Designing a minibinder for an OsmC family peroxiredoxin

The target is an OsmC family peroxiredoxin from Acetobacteraceae, and the sequence shown may be one domain of it. Every structure and every binding outcome here is computed, not measured, and any of them could be mistaken.

Target sequence: MSALRTLRSRTVAGSRFRQFTHIRDLPVLIVDEPSGIADTEPAPEPLEVLLAALGSDLTIGIRAGALARGIALSGLTLDLEADIAAAPMDMAQPAPIGFTAVRVAVHIEADVPWEALATLVARATLRSPVANTLHDGTELNVALADAQGR

Starting binder, the first parent: MSKRWKFFLEIVENFLNYSLEEKKAKVREFARNFGGGLETVEEEYIDEVLEKTAEEFEEALKANPNLSLESYAVILSVIIAKVVREERERKQ

Folding the sequences together gives this model.
């Protein structure tokens, strides 16, 4: 049986909608609401951070696959796009919440046949924990904690 | 096993017995869940891309009867990407 590994983060609200996320003793991750306020430092929005997590995970998988096969990559860039429903104009057909599509374009420079590169990408995508979480979903529980004992 | 993997297992087990139209429909559904670049193909060319992809996947299944489900998914993803790339090159 595989052992469980628990990943942890702590998100602390700042002023207005800005937040500070702490992961171990790494530098803080700053995120804010989509609209941004002109007089504050820019920060990514939550859904952009989700795209970045996907891009990061796929990049790791492709590099790991290339390493395992002895393929030297001279360049690797991933361009990601995601669609979000616009505000609903029709009360009878409410818009879905969250990403409705995610697209990833992988650009690889390497001196191997194209089919080998296509295989690297396909395998990395199928094995990506972030991509699998997006495709399959997971159990999610959100609860108000007890201030005294929790 | 997740829904998309259960879906693909059914495809692998039954693909040789599907009608051509069902093979094309299953390839299209696979692409929505597993990728391959089909979304870049103009609607007027999608049927041709699906048909060629289905033909190549059928040949791969016959030639490689005992691979893992993951291996078949990689194979089909690469076939889709290859056929899409060939179609793009023909248009130019």
């Amino acid at each position: 049986m595989s052992a469980l590994r628990t990943l942890r983060s702590r998100t602390v609200a700042g002023s207005r909608f800005r937040q500070f996320t702490h992961i171990r003793d790494l530098p803080v991750l700053i995120v804010d609401e989509p609209s941004g306020i002109a007089d504050t430092e820019p920060a990514p929005e939550p859904l952009e951070v989700l795209l970045a997590a996907l891009g990061s995970d796929l990049t790791i998988g492709i590099r790991a696959g290339a390493l395992a096969r002895g393929i030297a990559l001279s360049g690797l860039t991933l361009d990601l796009e995601a669609d979000i429903a616009a505000a609903p104009m029709d009360m009878a057909q409410p818009a879905p919440i969250g990403f409705t599509a995610v697209r990833v374009a992988v650009h690889i420079e390497a001196d191997v046949p194209w089919e080998a590169l296509a295989t690297l990408v396909a395998r990395a995508t199928l094995r990506s924990p972030v991509a699998n979480t997006l495709h399959d979903g997971t159990e999610l529980n959100v609860a108000l904690a007890d201030a005294q004992g929790r | 096993m997740s829904k998309r993997w259960k879906f693909f297992l059914e495809i692998v087990e039954n693909f040789l017995n599907y009608s051509l139209e069902e093979k094309k429909a299953k390839v299209r559904e696979f692409a929505r869940n597993f990728g391959g670049g089909l979304e870049t193909v103009e609607e007027e060319y999608i049927d041709e891309v699906l048909e060629k992809t289905a033909e190549e996947f059928e040949e791969a299944l016959k030639a490689n009867p005992n691979l893992s489900l993951e291996s078949y998914a990689v194979i089909l993803s690469v076939i889709i990407a290859k056929v899409v790339r060939e179609e793009r090159e023909r248009k130019q």

Suppose someone swapped in K82R. Would that be an upgrade for binding? No, the prediction is more of a wash, and the parent stays as it was. Position 82 is on the binder's fourth helix, where K82 lies against the target's W114. In the candidate, R82 lies against the same tryptophan. Both side chains are long and positively charged, so it seems reasonable that one can stand in for the other beside this large aromatic ring.

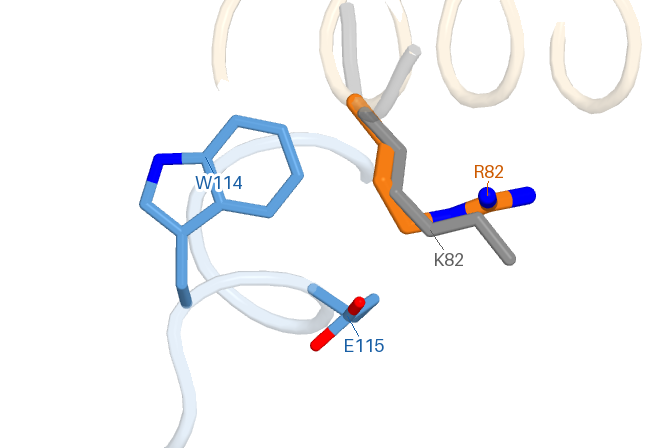
Close-up of K82R near the target's W114 and E115, with the old side chain in gray, the new one in orange and the target's residues in blue. The close-ups each come from a single predicted structure, whose polar contacts are dashed; the text follows the consensus of the predictions, so the two can differ.

In the computational model, does L67G tighten or loosen the complex with the target? Neither; the modelled complex holds about as well as before, and the parent is kept. L67 is in a loop of the binder and has no lasting contact with the target. G67 has none either. The mutation removes a whole nonpolar side chain, but one that was not touching the partner, which probably explains why the predicted binding hardly notices.

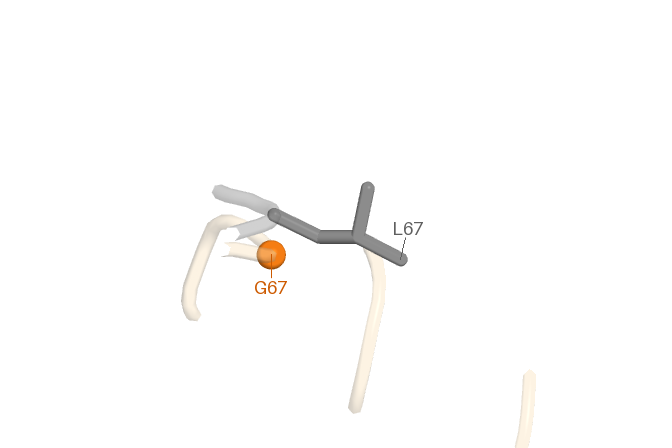
Close-up of L67G, with no target residue close enough to be drawn.

Now consider position 34, on the binder's second helix: does F34M make the binder stick better to the target? Yes, predicted binding improves, and M34 is carried forward into the new parent. Before the change, F34 sits against the target's L126, a nonpolar residue on a helix. Afterwards M34 sits against that same leucine. The contact keeps its partner and its nonpolar character, so the contacts alone do not tell us where the gain comes from. What we can say is that an aromatic ring does not seem to be required here.

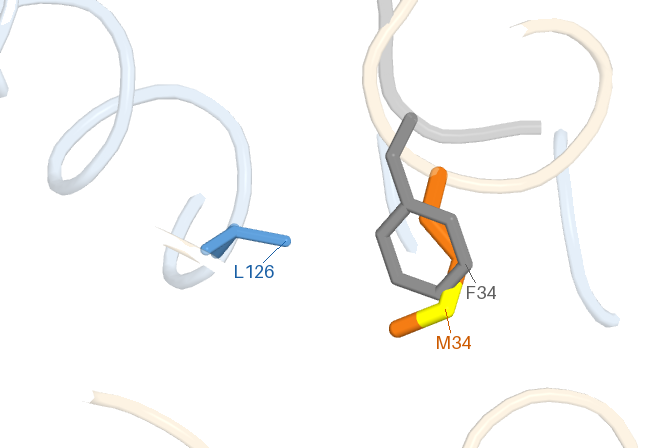
Close-up of F34M beside the target's L126.

Is S77L likely to be harmful to binding? No, it is likely beneficial by the model's reckoning, and L77 joins M34 in the parent. Position 77 is on the fourth helix. S77, small and polar, only grazes the target's A122. L77 lies firmly against A122 and reaches L126 as well. Both of those target residues are nonpolar, so a larger nonpolar side chain is a natural match, and the added contact is a plausible source of the predicted gain.

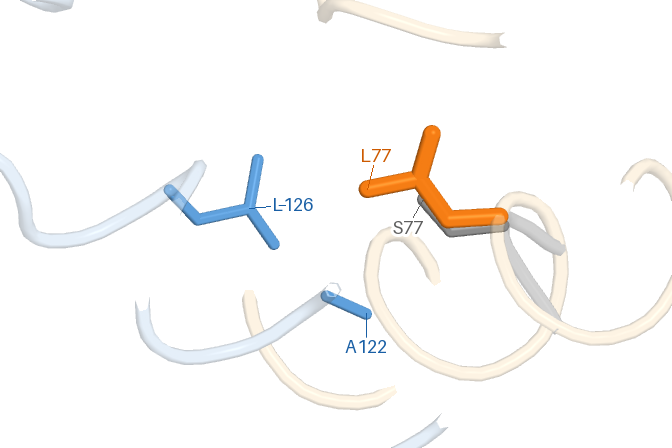
Close-up of S77L with the target's A122 and L126.

What is the effect of R32K on how well the binder recognises the target? Predicted recognition looks essentially the same, and the parent keeps R32. This residue is on the second helix, where the arginine makes only a slight contact with the target's H135. With K32, even that disappears. The positive charge is retained and the contact lost was a faint one, so a negligible effect is not surprising.

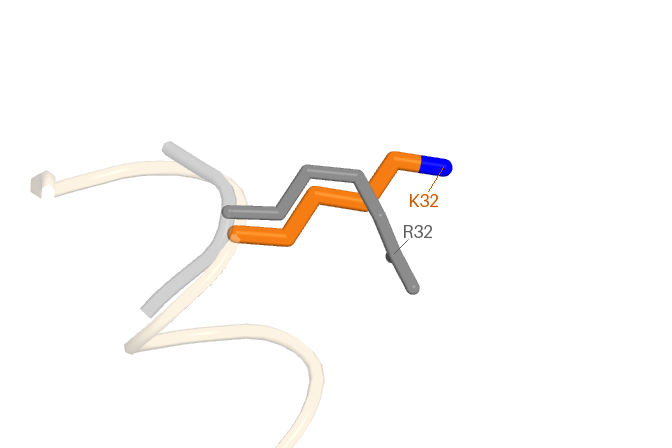
Close-up of R32K, with no target residue close enough to be drawn.

Suppose someone swapped in A81L. Would that be an upgrade for binding? No, the model expects a downgrade, and the parent keeps A81. This position is on the fourth helix, where the small alanine rests against the target's W114. L81 still meets W114 and adds a contact with A118, which sounds like progress. Elsewhere, however, the binder's L77 loses its contact with the target's L126. One inference is that the extra bulk at 81 gains something locally at its neighbour's expense. Counting only the new contact would have been misleading.

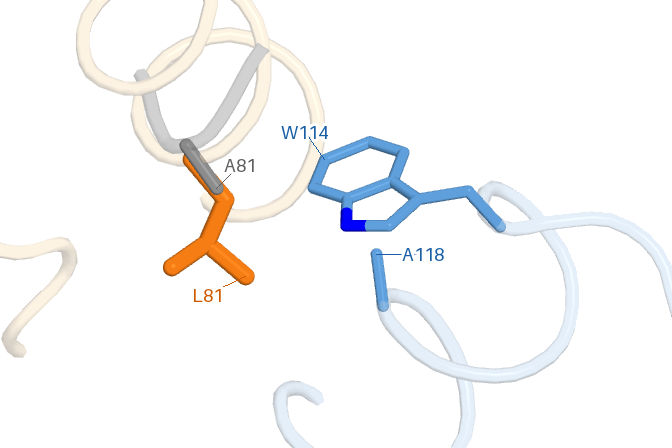
Close-up of A81L with the target's W114 and A118.

In the computational model, does E70Q tighten or loosen the complex with the target? It loosens the complex, and by a large margin, so E70 stays in the parent. E70 is on the fourth helix and forms a salt bridge with the target's R127. Glutamine is close to glutamate in size but carries no charge, so it cannot form that salt bridge. With Q70 the model no longer settles on a placement of the binder it can trust, which means there are no new contacts to read. The likeliest reason is the lost negative charge opposite an arginine.

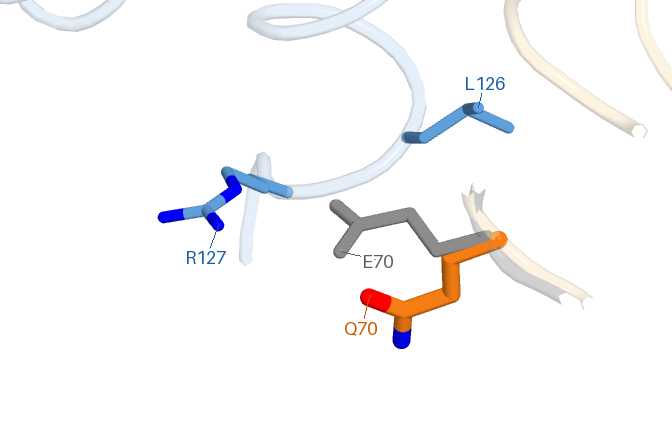
Close-up of E70Q near the target's L126 and R127.

Take a very small change next, on the same helix: does A73G make the binder stick better to the target? No, it makes predicted binding worse, and A73 is retained. The alanine lies against the target's L126, while G73 just brushes it. Only a methyl group has gone, yet it was the part of the side chain available to meet a nonpolar partner. Losing that contact is a reasonable explanation for the predicted decline.

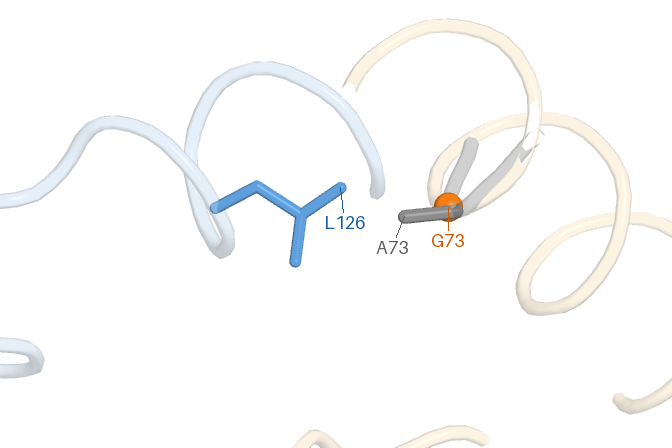
Close-up of A73G beside the target's L126.

Is L77E likely to be harmful to binding? Yes, likely harmful, and severely so in the prediction; the parent keeps L77. In the parent this leucine rests against the target's A122 and L126. Glutamate brings a negative charge to a place where both neighbours are nonpolar. The model finds no dependable arrangement for this candidate, so its contacts cannot be compared. The inference is that a charge is badly suited to this patch, even though the same helix carries a valuable glutamate at position 70.

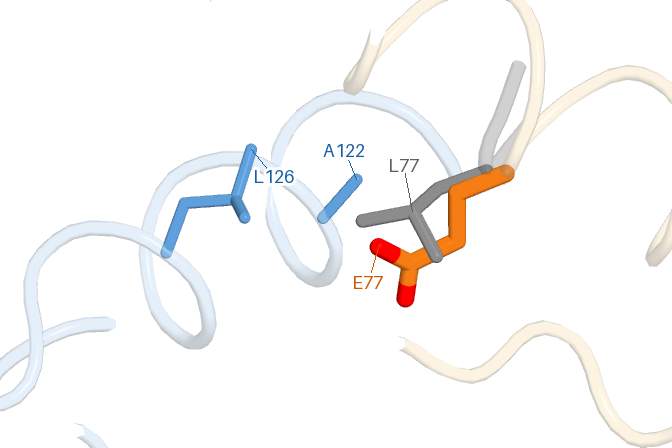
Close-up of L77E near the target's A122 and L126.

Return to position 81 with a different side chain: what does A81M do to the binder's recognition of the target? Predicted recognition is essentially unchanged, and A81 remains in the parent. M81 keeps the contact with the target's W114 and adds A118 and A122. Despite that wider reach, no gain is predicted. Taken with A81L, this suggests that the larger nonpolar side chains tried here bring no advantage over alanine, though the contacts do not show why methionine is better tolerated than leucine.

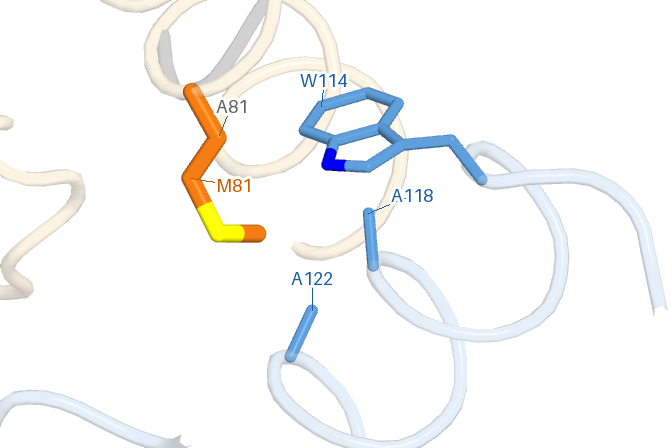
Close-up of A81M with the target's W114, A118 and A122.

Suppose someone swapped in R85H. Would that be an upgrade for binding? No, a downgrade is predicted, and the parent keeps R85. This residue is further along the fourth helix, where the arginine lies against the target's W114. H85 lies against it too, so the list of contacts does not explain the decline. Histidine is shorter than arginine and less reliably charged, and either difference might matter, but that remains a guess.

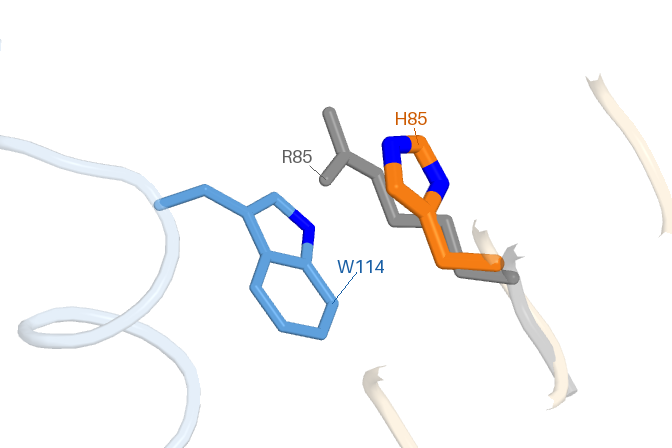
Close-up of R85H beside the target's W114.

In the computational model, does S71D tighten or loosen the complex with the target? It tightens the complex, and D71 is carried forward, alongside M34 and L77, in the new parent. S71 is on the fourth helix and has no lasting contact with the target. D71 forms a salt bridge with the target's R123, and the neighbouring E70 gains a salt bridge with R123 as well. Placing a negative charge near a positively charged arginine is a straightforward match, and probably accounts for the predicted improvement.

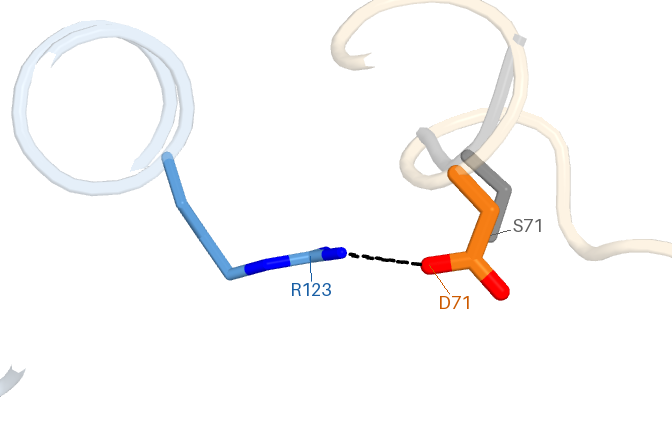
Close-up of S71D with the target's R123.

Move to the first helix, near the start of the chain: does R4P make the binder stick better to the target? No, predicted binding gets worse, and R4 stays. The arginine has a hydrogen bond to the target's N132 and a salt bridge with its D136, and lies against H135 and D136. P4 still touches H135 and D136, but the hydrogen bond and the salt bridge are gone. The binder's A73 picks up a contact with L126, which evidently does not make up the difference. Proline's side chain has no charge with which to answer D136, and that is the likely cost.

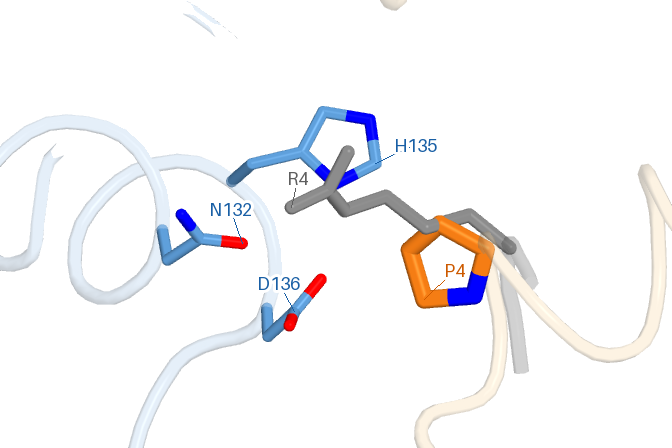
Close-up of R4P with the target's N132, H135 and D136.

Is N33L likely to be harmful to binding? No, likely neutral according to the model, and the parent keeps N33. On the second helix, N33 makes a hydrogen bond to the target's H135 through its backbone, not its side chain. L33 makes the same backbone hydrogen bond. Since the interaction does not depend on the side chain, exchanging a polar one for a nonpolar one can plausibly leave the prediction where it was.

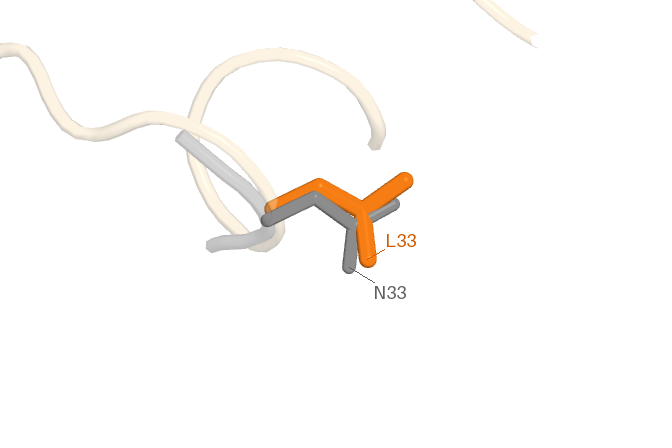
Close-up of N33L, with no target residue close enough to be drawn.

Finally, how does S2A affect the way the binder recognises the target? Predicted recognition stays about the same, and S2 remains. This residue is in the loop at the front of the binder. In the parent it makes only light contact with the target's D136, and A2 does likewise. Losing the serine's hydroxyl seems to cost little, presumably because it is contributing little in this parent.

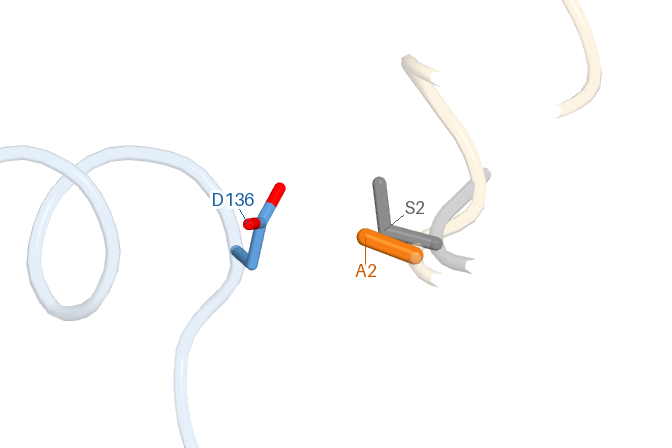
Close-up of S2A near the target's D136.

The best design is therefore the parent carrying F34M/S77L/S71D, predicted to bind far better than the starting binder.

Final binder: MSKRWKFFLEIVENFLNYSLEEKKAKVREFARNMGGGLETVEEEYIDEVLEKTAEEFEEALKANPNLSLEDYAVILLVIIAKVVREERERKQ

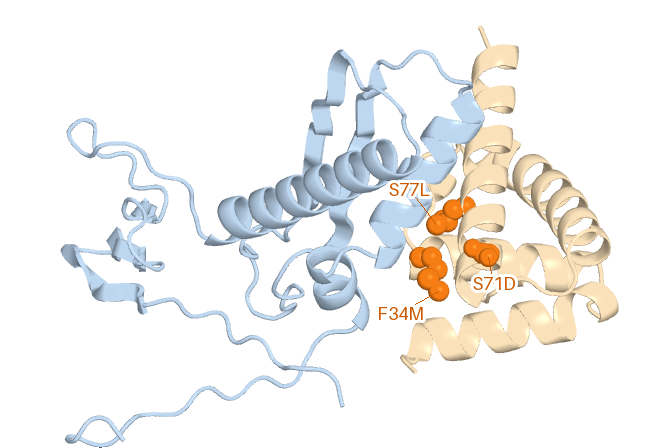
The whole final complex, target in pale blue and binder in pale orange, with the side chains changed by F34M, S77L and S71D as orange spheres.

What does this target appear to want? The predictions favor a fourth helix that does most of the work, with different chemistry along its length. At 70 and 71 they favor negative charge, facing the target's R123 and R127; removing the charge at 70 is predicted to be very costly. At 77 they favor a nonpolar side chain such as leucine against A122 and L126, and a charge there is best avoided. At 73, alanine is preferred to glycine.

Towards W114, small is sufficient at 81: leucine is predicted to hurt and methionine to add nothing. Either lysine or arginine serves at 82, while arginine is favored over histidine at 85, for reasons the contacts leave open. V74 and V78 also meet this face of the target, at T119 and R123 and at A118 and T119, but no replacement was tried at either.

On the other helices, position 4 favors arginine, which can answer D136 and N132, over proline. Position 34 favors methionine over phenylalanine beside L126, where W5 also sits, itself untested. Positions 2, 32, 33 and 67 tolerated the single mutation each received, so they look like less promising places to seek a gain. The broader lesson is to match charge with opposite charge and nonpolar with nonpolar, and to check whether a new contact has cost an old one.